Mutating a minibinder against a Hymenobacter STAS/SEC14 domain-containing protein

Target, the STAS/SEC14 domain-containing protein from Hymenobacter: MPATTPVSGFSSDYLTIDYRPDLHLLTLRWLRDVTFSELQAGFQAAHAAARTAGATRWLIDVRRRLEMDAVPSTWVANQLLPVVAAELPGTLQVAYLLAPARHEAIQTVPNLKNAVLQAQAPSQPYRLQVFIDEGEAVRWACSL

Starting minibinder: GELERIIEEIRREAEEAVGGDHDELFRWFLRAAVVLARHHFARGATPEEILEQFRENLRQHLLFREARRAEQQ

Structure prediction before any mutation:
């Protein structure tokens, strides 16, 4: 049995979605900057995969997204992720894997910082954390 | 019950704010608003606290909607 399972029915040049059943880990790797329509399509595909697999642990790799836009976007943080969290057993944990430049920017640029803080609020029905090291991100995502 | 009344008020205010165009973006917003209301209610939030959070999220949604329209010219 392979260690990862590709998401059935989704094919794009901007996002790969893989699932590790042994870890209950869904991994989204964004391969370039995207339009909102592409972002929405990609996250809706991830939502469908998570529903099918019961995946409560997400790794979201945005290291190849070069635009310094907010991650998560407001739509992801306040619409997509709450819906996903409500449909899954257990606690949804979302680890964002950031390039060092973006990780630095979220410390100082207000709209980028606020997007992360909003998604990390205790009132959210999911938990979200940011990392620059993939091993640490995976360990945290799988910690529940 | 009380939660159902809160959800009905959420639906009413969201529909009023957006008007008649219930596109996919609106349907996502409303679905999330209901989920968050149930979540906060289960954690002991009052109806006023739940509606305050919903209204802030609605404001953010309307700003997001305007930003998308500006991109489309």
């Amino acid at each position: 049995m392979p260690a990862t399972t590709p998401v059935s029915g989704f094919s794009s040049d901007y996002l790969t979605i893989d699932y590790r059943p042994d870890l209950h880990l869904l991994t989204l790797r964004w391969l370039r900057d995207v339009t909102f329509s592409e972002l929405q399509a990609g996250f809706q595909a991830a939502h469908a995969a998570a529903r099918t697999a019961g995946a409560t642990r997400w790794l979201i790799d945005v290291r190849r997204r070069l635009e310094m836009d907010a991650v998560p976007s407001t739509w992801v943080a306040n619409q997509l992720l709450p819906v996903v969290a409500a449909e899954l057993p257990g606690t949804l944990q979302v680890a964002y894997l950031l390039a060092p430049a973006r990780h630095e920017a979220i410390q100082t640029v207000p709209n980028l910082k606020n997007a992360v803080l909003q998604a990390q609020a205790p009132s959210q029905p999911y938990r979200l954390q940011v990392f620059i090291d993939e091993g640490e991100a995976v360990r945290w995502a799988c910690s529940l | 019950g009380e939660l159902e009344r809160i959800i009905e008020e959420i639906r009413r205010e969201a529909e009023e704010a957006v008007g008649g165009d219930h596109d996919e973006l609106f349907r996502w917003f409303l679905r999330a608003a209901v989920v968050l209301a149930r979540h906060h209610f289960a954690r002991g939030a009052t109806p006023e606290e739940i509606l305050e959070q919903f209204r802030e999220n609605l404001r953010q949604h309307l700003l997001f909607r305007e930003a998308r329209r500006a991109e489309q010219q």

All structures and binding effects described here were computed, and none was measured in a laboratory.

The first trial combined F29I and H61R, and the variant was predicted to bind much more weakly than the starting design. The binder's Phe29 had packed against the target's Gln79 and hydrogen-bonded to it through the backbone, while His61 had hydrogen-bonded to the same glutamine. The variant could not be placed reliably, so disruption around Gln79 was only a plausible explanation.

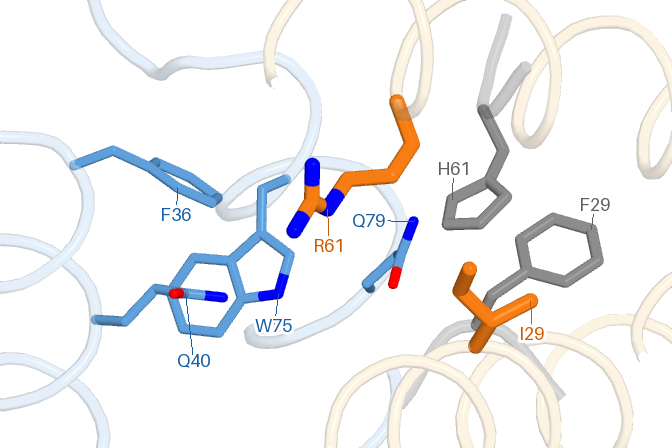
H61R and F29I near the target's Phe36, Gln40, Trp75 and Gln79, with old side chains in gray, new ones in orange and target residues in blue. Dashes in these pictures mark polar contacts in a single prediction; only those that persist from model to model count as bonds in the text.

Trial 2 made L25Y, H40Q, R43K and Q60S, and predicted binding was weaker. The binder's Leu25 had rested on the target's Phe36, whereas the larger, more polar tyrosine lay against Gln40. Glutamine at binder position 40 only grazed the target's Ser123, where histidine had packed, and positions 43 and 60 stayed marginal. The binder's Trp28 also lost its hold on the target's Gln44 and Trp75.

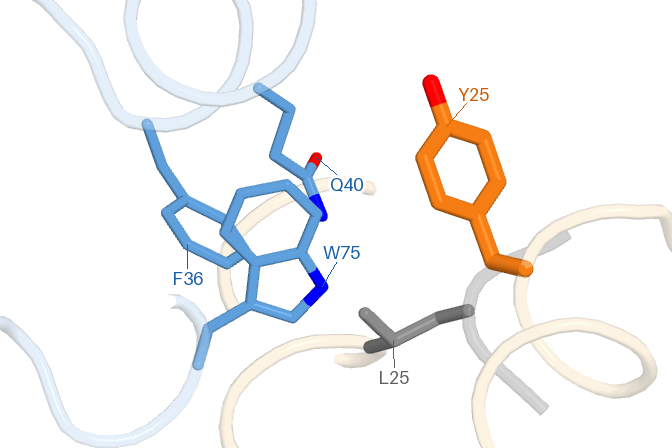
L25Y beside the target's Phe36, Gln40 and Trp75.

In trial 3, L25G, F29V, R31E and R68L were predicted to weaken binding greatly. Glycine and valine gave up the binder's packing on the target's Phe36 and Gln79, respectively, although Leu68 still reached Phe36. The binder's Arg31 had formed a salt bridge with the target's Glu87, and glutamate put two negative charges together instead. Lost packing and repulsion probably both contributed.

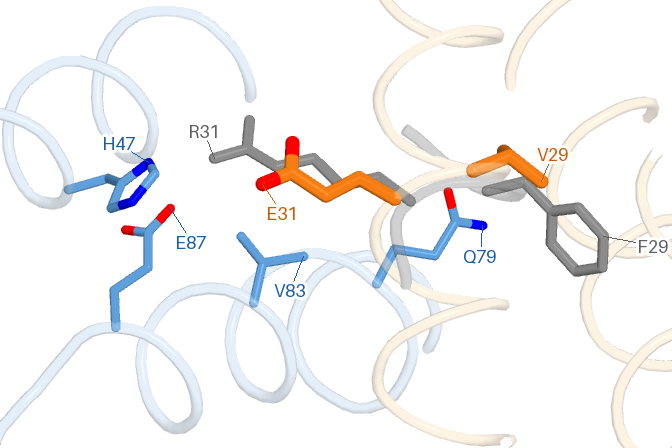
R31E and F29V with the target's His47, Gln79, Val83 and Glu87.

Trial 4 introduced L25E, W28M, L36S and H39M, giving much weaker predicted binding. The binder's Glu25 hydrogen-bonded to the target's Gln40, Trp75 and Gln79 but no longer packed on Phe36. Met28 kept only part of the tryptophan's contacts, Ser36 let go of the target's Pro82 and Pro125, and Met39 could not reproduce the histidine's hydrogen bond to the target backbone. The new polar contacts apparently did not repay these losses.

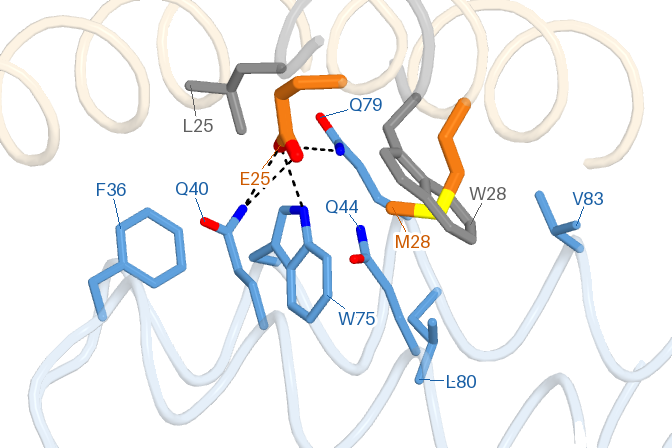
W28M and L25E among the target's Phe36, Gln40, Gln44, Trp75, Gln79, Leu80 and Val83.

With W28I, F29T, R31Y and V35W, the trial 5 variant was predicted to bind far more weakly. No dependable binding position emerged. Tyrosine removed the charge that had paired with the target's Glu87, and tryptophan may have been too bulky where the binder's Val35 had fitted against the target's Pro82 and Ala86.

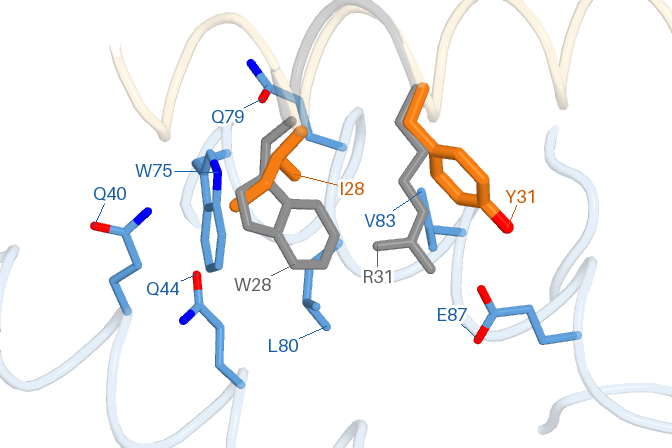
W28I and R31Y laid onto the parent's pose, near the target's Trp75, Leu80, Val83 and Glu87.

Trial 6 paired A32T with H39Q, and predicted binding was again much weaker. The binder's Ala32 had sat against the target's Gln79, while His39 had packed on Pro125 and hydrogen-bonded to the backbone of Ser123. The variant's placement was uncertain, but a branched threonine might have crowded the first site, and glutamine lacked the flat ring used at the second.

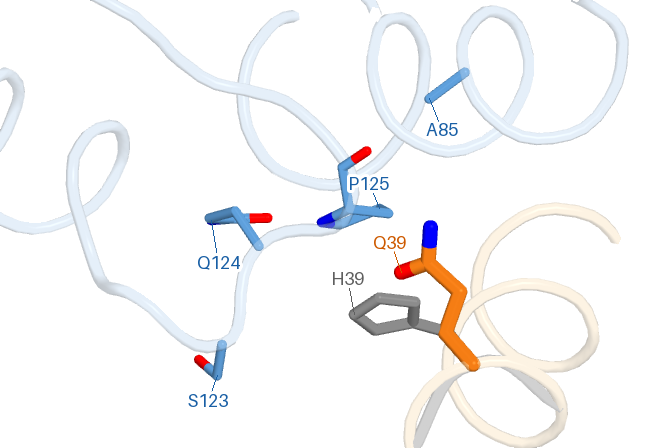
H39Q laid onto the parent's pose, beside the target's Ser123, Gln124 and Pro125.

L25I, V35Q, H61R and R68T, in trial 7, were predicted to weaken binding sharply. The binder's Leu25 and Arg68 had both touched the target's Phe36, and V35Q put a polar amide where valine had met the nonpolar Pro82 and Ala86. As in the earlier variant containing H61R, the modelled complex was unreliable, leaving the cause unresolved.

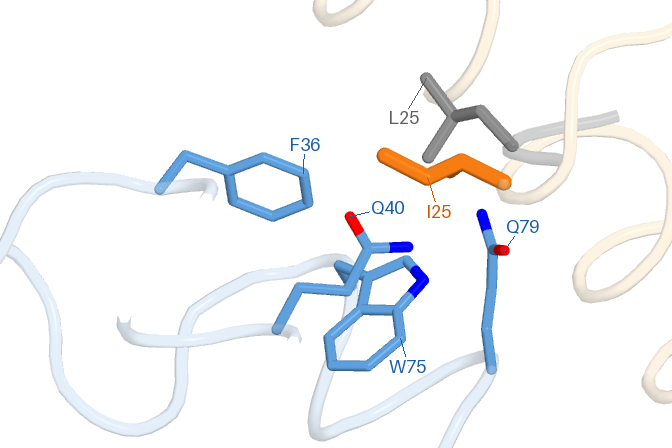
L25I laid onto the parent's pose, near the target's Phe36, Gln40, Trp75 and Gln79.

Trial 8 tested E24Y, L25V, A32G and L36I, and this variant was predicted to bind much more weakly. There was no trustworthy pose to inspect. Shortening binder residues 25 and 32 could have reduced packing on the target's Phe36 and Gln79, and glycine also tends to destabilize a helix.

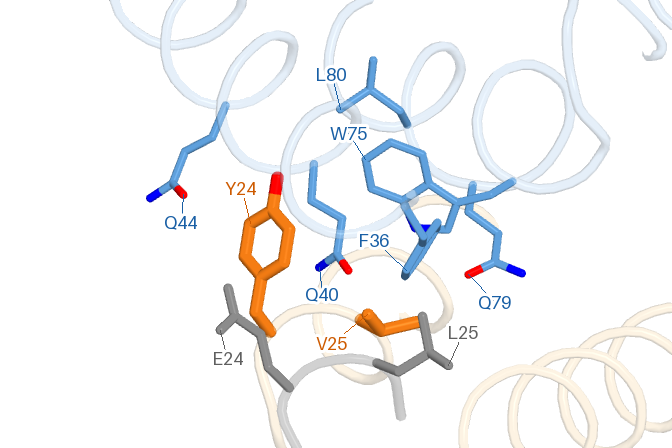
L25V and E24Y with the target's Phe36, Gln40, Gln44 and Trp75.

Trial 9 combined E24P and L36I, and predicted binding was stronger. The binder's Ile36 kept the leucine's contact with the target's Pro82 and exchanged Pro125 for Ser123. Nearby, the binder's Ala32 gained packing on Pro82 and His39 on Ser123, although Trp28 lost its hydrogen bond to Gln44. Pro24 made no lasting target contact, but proline can suit the start of a helix. Since L36I had also appeared in trial 8, it did not guarantee a gain. The variant became the parent sequence.

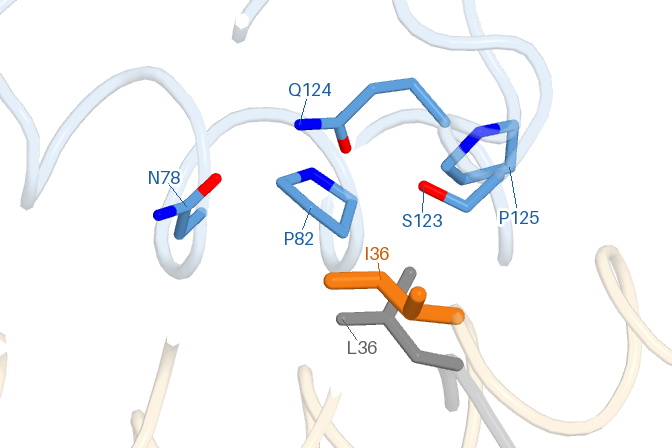
L36I beside the target's Asn78, Pro82, Ser123 and Pro125.

In trial 10, F29H, R31A, H39Q and R43N made predicted binding far weaker than for the new parent sequence. The binder's His39 and Arg43 had hydrogen-bonded to the target backbone at Gln124 and Pro122, respectively, and Arg31 had paired with Glu87. The variant could not be positioned with confidence, perhaps because these polar anchors changed together with the phenylalanine facing the target's Gln79.

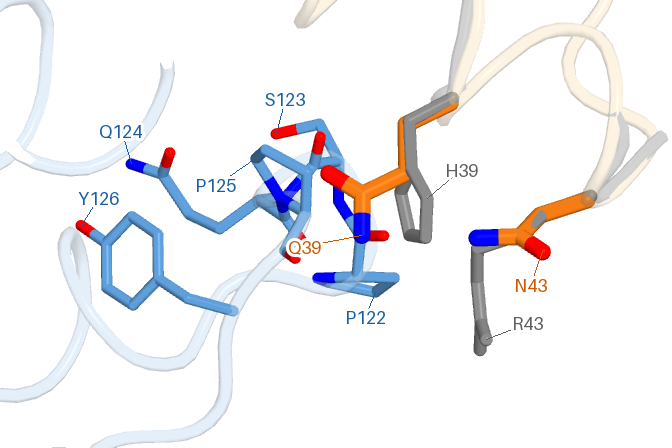
H39Q and R43N laid onto the parent's pose, along the target's Pro122, Ser123, Gln124 and Pro125.

Trial 11 made Q60D and A67R, which were predicted to weaken binding considerably. The binder's Gln60 had packed on the target's Thr74 and hydrogen-bonded to Asn78 and Gln118, while the shorter aspartate only brushed Thr74 and Gln79. Arg67 reached the target's Phe36, which alanine had not. However, the binder's Leu25 lost Phe36 and Arg31 lost Val83, suggesting a less favorable seating overall.

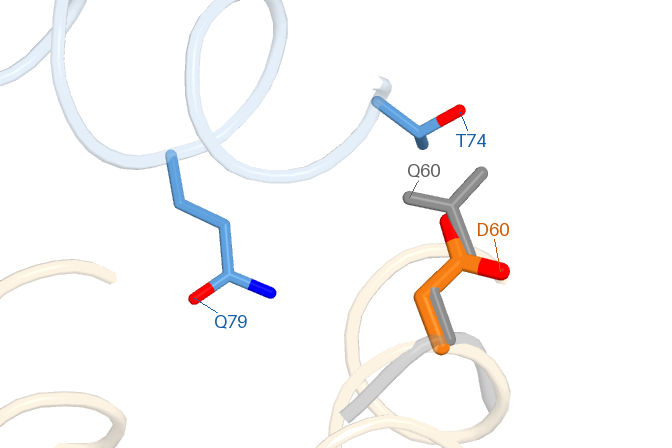
Q60D near the target's Thr74 and Gln79, with the old binder laid onto the new pose.

For trial 12, with A67R and R68D, predicted binding was weaker. This time the binder's Arg67 found no stable contact, and Asp68 packed on the target's Phe36 as the arginine had. The contacts offered little explanation for the decline.

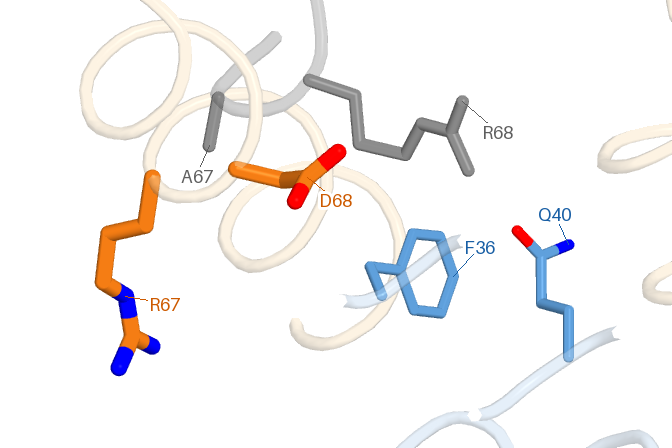
R68D and A67R beside the target's Phe36 and Gln40.

The trial 13 variant carried R31E, A32V, H39Y and F64T and was predicted to bind much more weakly. Its placement was unresolved. The charge opposite the target's Glu87 was reversed again, larger side chains faced Pro82 and the Ser123 loop, and the binder lost an aromatic ring that had packed on Phe36. Any of these could have mattered.

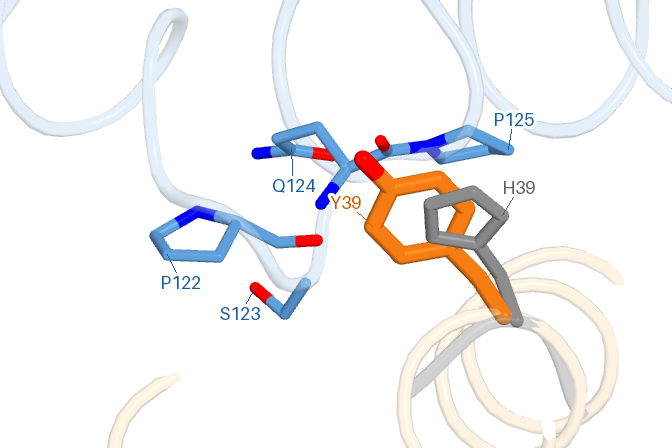
H39Y laid onto the parent's pose, beside the target's Pro122, Ser123, Gln124 and Pro125.

Trial 14 brought together V35M, I36L, H39L and Q60S, and predicted binding was far weaker. Again the complex was too uncertain to read. Leucine could not supply the hydrogen bond from the binder's His39 to the target's Gln124 backbone, and methionine may have overfilled the spot that Val35 had occupied against Pro82, Ala86 and Pro125.

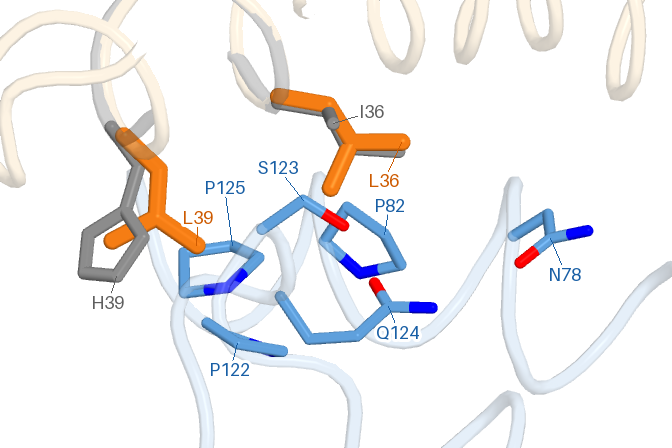
I36L and H39L laid onto the parent's pose, near the target's Pro82, Ser123, Gln124 and Pro125.

In trial 15, Q60D, H61A, A67R and R68D were predicted to strengthen binding greatly, and the variant became the parent sequence. The binder's Asp60 hydrogen-bonded to the target's Thr74, Arg67 packed on Phe36, and Asp68 touched Phe36 while hydrogen-bonding to Gln40. Ala61 gave up the histidine's hydrogen bond to Gln79, but the binder's Leu25 and Phe64 gained packing on the target's Trp75 and Thr74, respectively.

The mutations other than H61A had all fared badly as pairs in trials 11 and 12. A small residue at binder position 61 may have let the third helix settle where they became useful, but H61A was never tested alone, so the gain belonged to the combination.

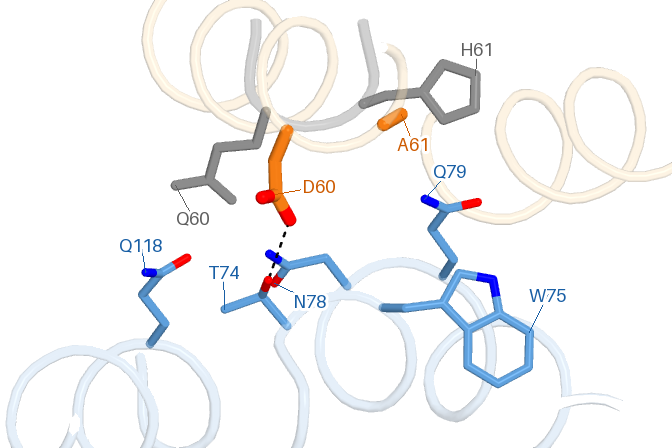
Q60D and H61A with the target's Thr74, Trp75, Asn78, Gln79 and Gln118.

Trial 16 added H22M, W28L, H40M and L63E, and the result was predicted to bind more tightly. The binder's Leu28 dropped the tryptophan's contacts with the target's polar Gln44, His47 and Gln79, kept Leu80 and Val83, and picked up Trp75. A compact hydrocarbon side chain plausibly suited this nonpolar patch, although methionine and isoleucine there had belonged to variants with much weaker predicted binding. Met40 packed on the target's Ser123 as histidine had, and Met22 and Glu63 made no persistent target contact. All four were carried into the parent sequence.

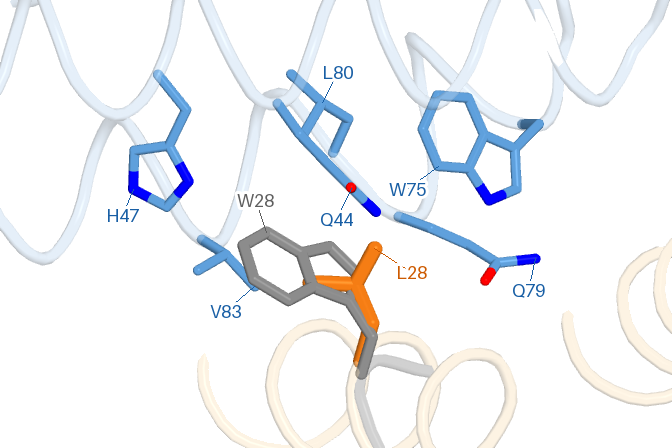
W28L among the target's Gln44, His47, Trp75, Gln79, Leu80 and Val83.

L25Y, A61L, F64N and R67K, in trial 17, were predicted to weaken binding. The binder's Tyr25 retained packing on the target's Phe36 and Trp75, and Leu61 remained marginal. Asn64 exchanged the phenylalanine's packing on Phe36, Thr74 and Trp75 for a hydrogen bond to Thr74, and Lys67 fell away from Phe36. The binder's Asp60 and Asp68 also lost their hydrogen bonds, so the third helix seemed the likelier source of the decline.

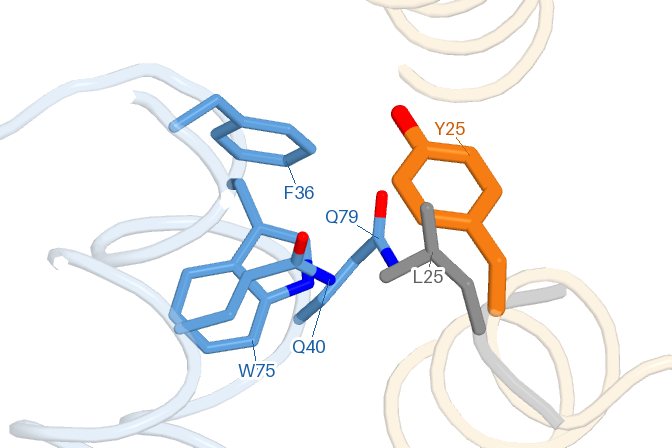
L25Y with the target's Phe36, Gln40, Trp75 and Gln79.

Trial 18 tried D60S, A61P, F64L and D68P, and predicted binding was weaker. The binder's Ser60 preserved the hydrogen bond to the target's Thr74, but Leu64 reached only Phe36 and Pro68 lost both Phe36 and Gln40. The binder's Arg67 and Glu71 also left Phe36, possibly because the prolines distorted their helix.

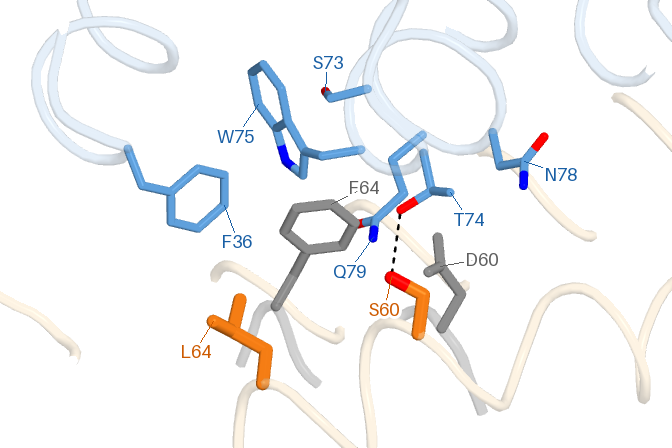
F64L and D60S near the target's Phe36, Thr74, Trp75 and Gln79.

The best design overall came from trial 16. It carried H22M, E24P, W28L, L36I, H40M, Q60D, H61A, L63E, A67R and R68D, had a confidently modelled interface, and was predicted to bind much more tightly than the starting design.

Final sequence: GELERIIEEIRREAEEAVGGDMDPLFRLFLRAAVVIARHMFARGATPEEILEQFRENLRDALEFRERDRAEQQ

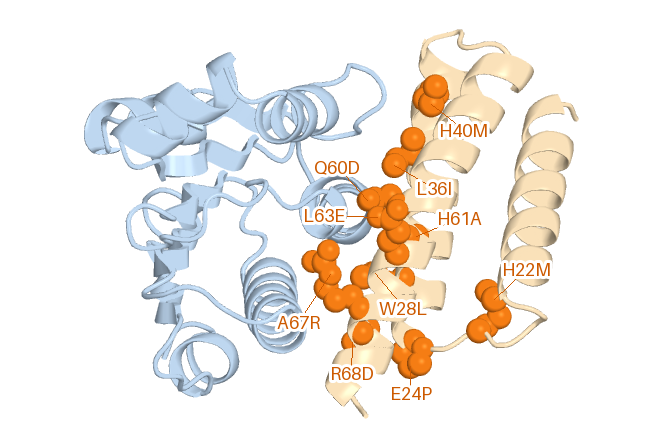
The whole final complex, with the target in pale blue, the binder in pale orange and side chains that differ from the start as orange spheres.

Every trial changed several residues, so preferences at individual positions remained inferences. The predictions favored nonpolar cover for the target's Phe36, Trp75, Leu80 and Val83, supplied by the binder's Leu25, Leu28 and Phe64, with Phe29 against Gln79. Around the target's Pro82, they favored compact side chains in the binder's Ala32, Val35 and Ile36. The preferred polar anchors were the binder's Arg31, opposite the target's Glu87, and His39, which both packed on the loop from Pro122 to Pro125 and hydrogen-bonded to its backbone.

On the binder's third helix, the predictions favored Asp60, Ala61, Arg67 and Asp68 as a set, hydrogen-bonding to the target's Thr74 and Gln40 and adding cover for Phe36. They disfavored variants that put a negative charge at binder position 31, enlarged 32 or 35, replaced His39, removed the aromatic ring at 29 or 64, or placed prolines within the third helix.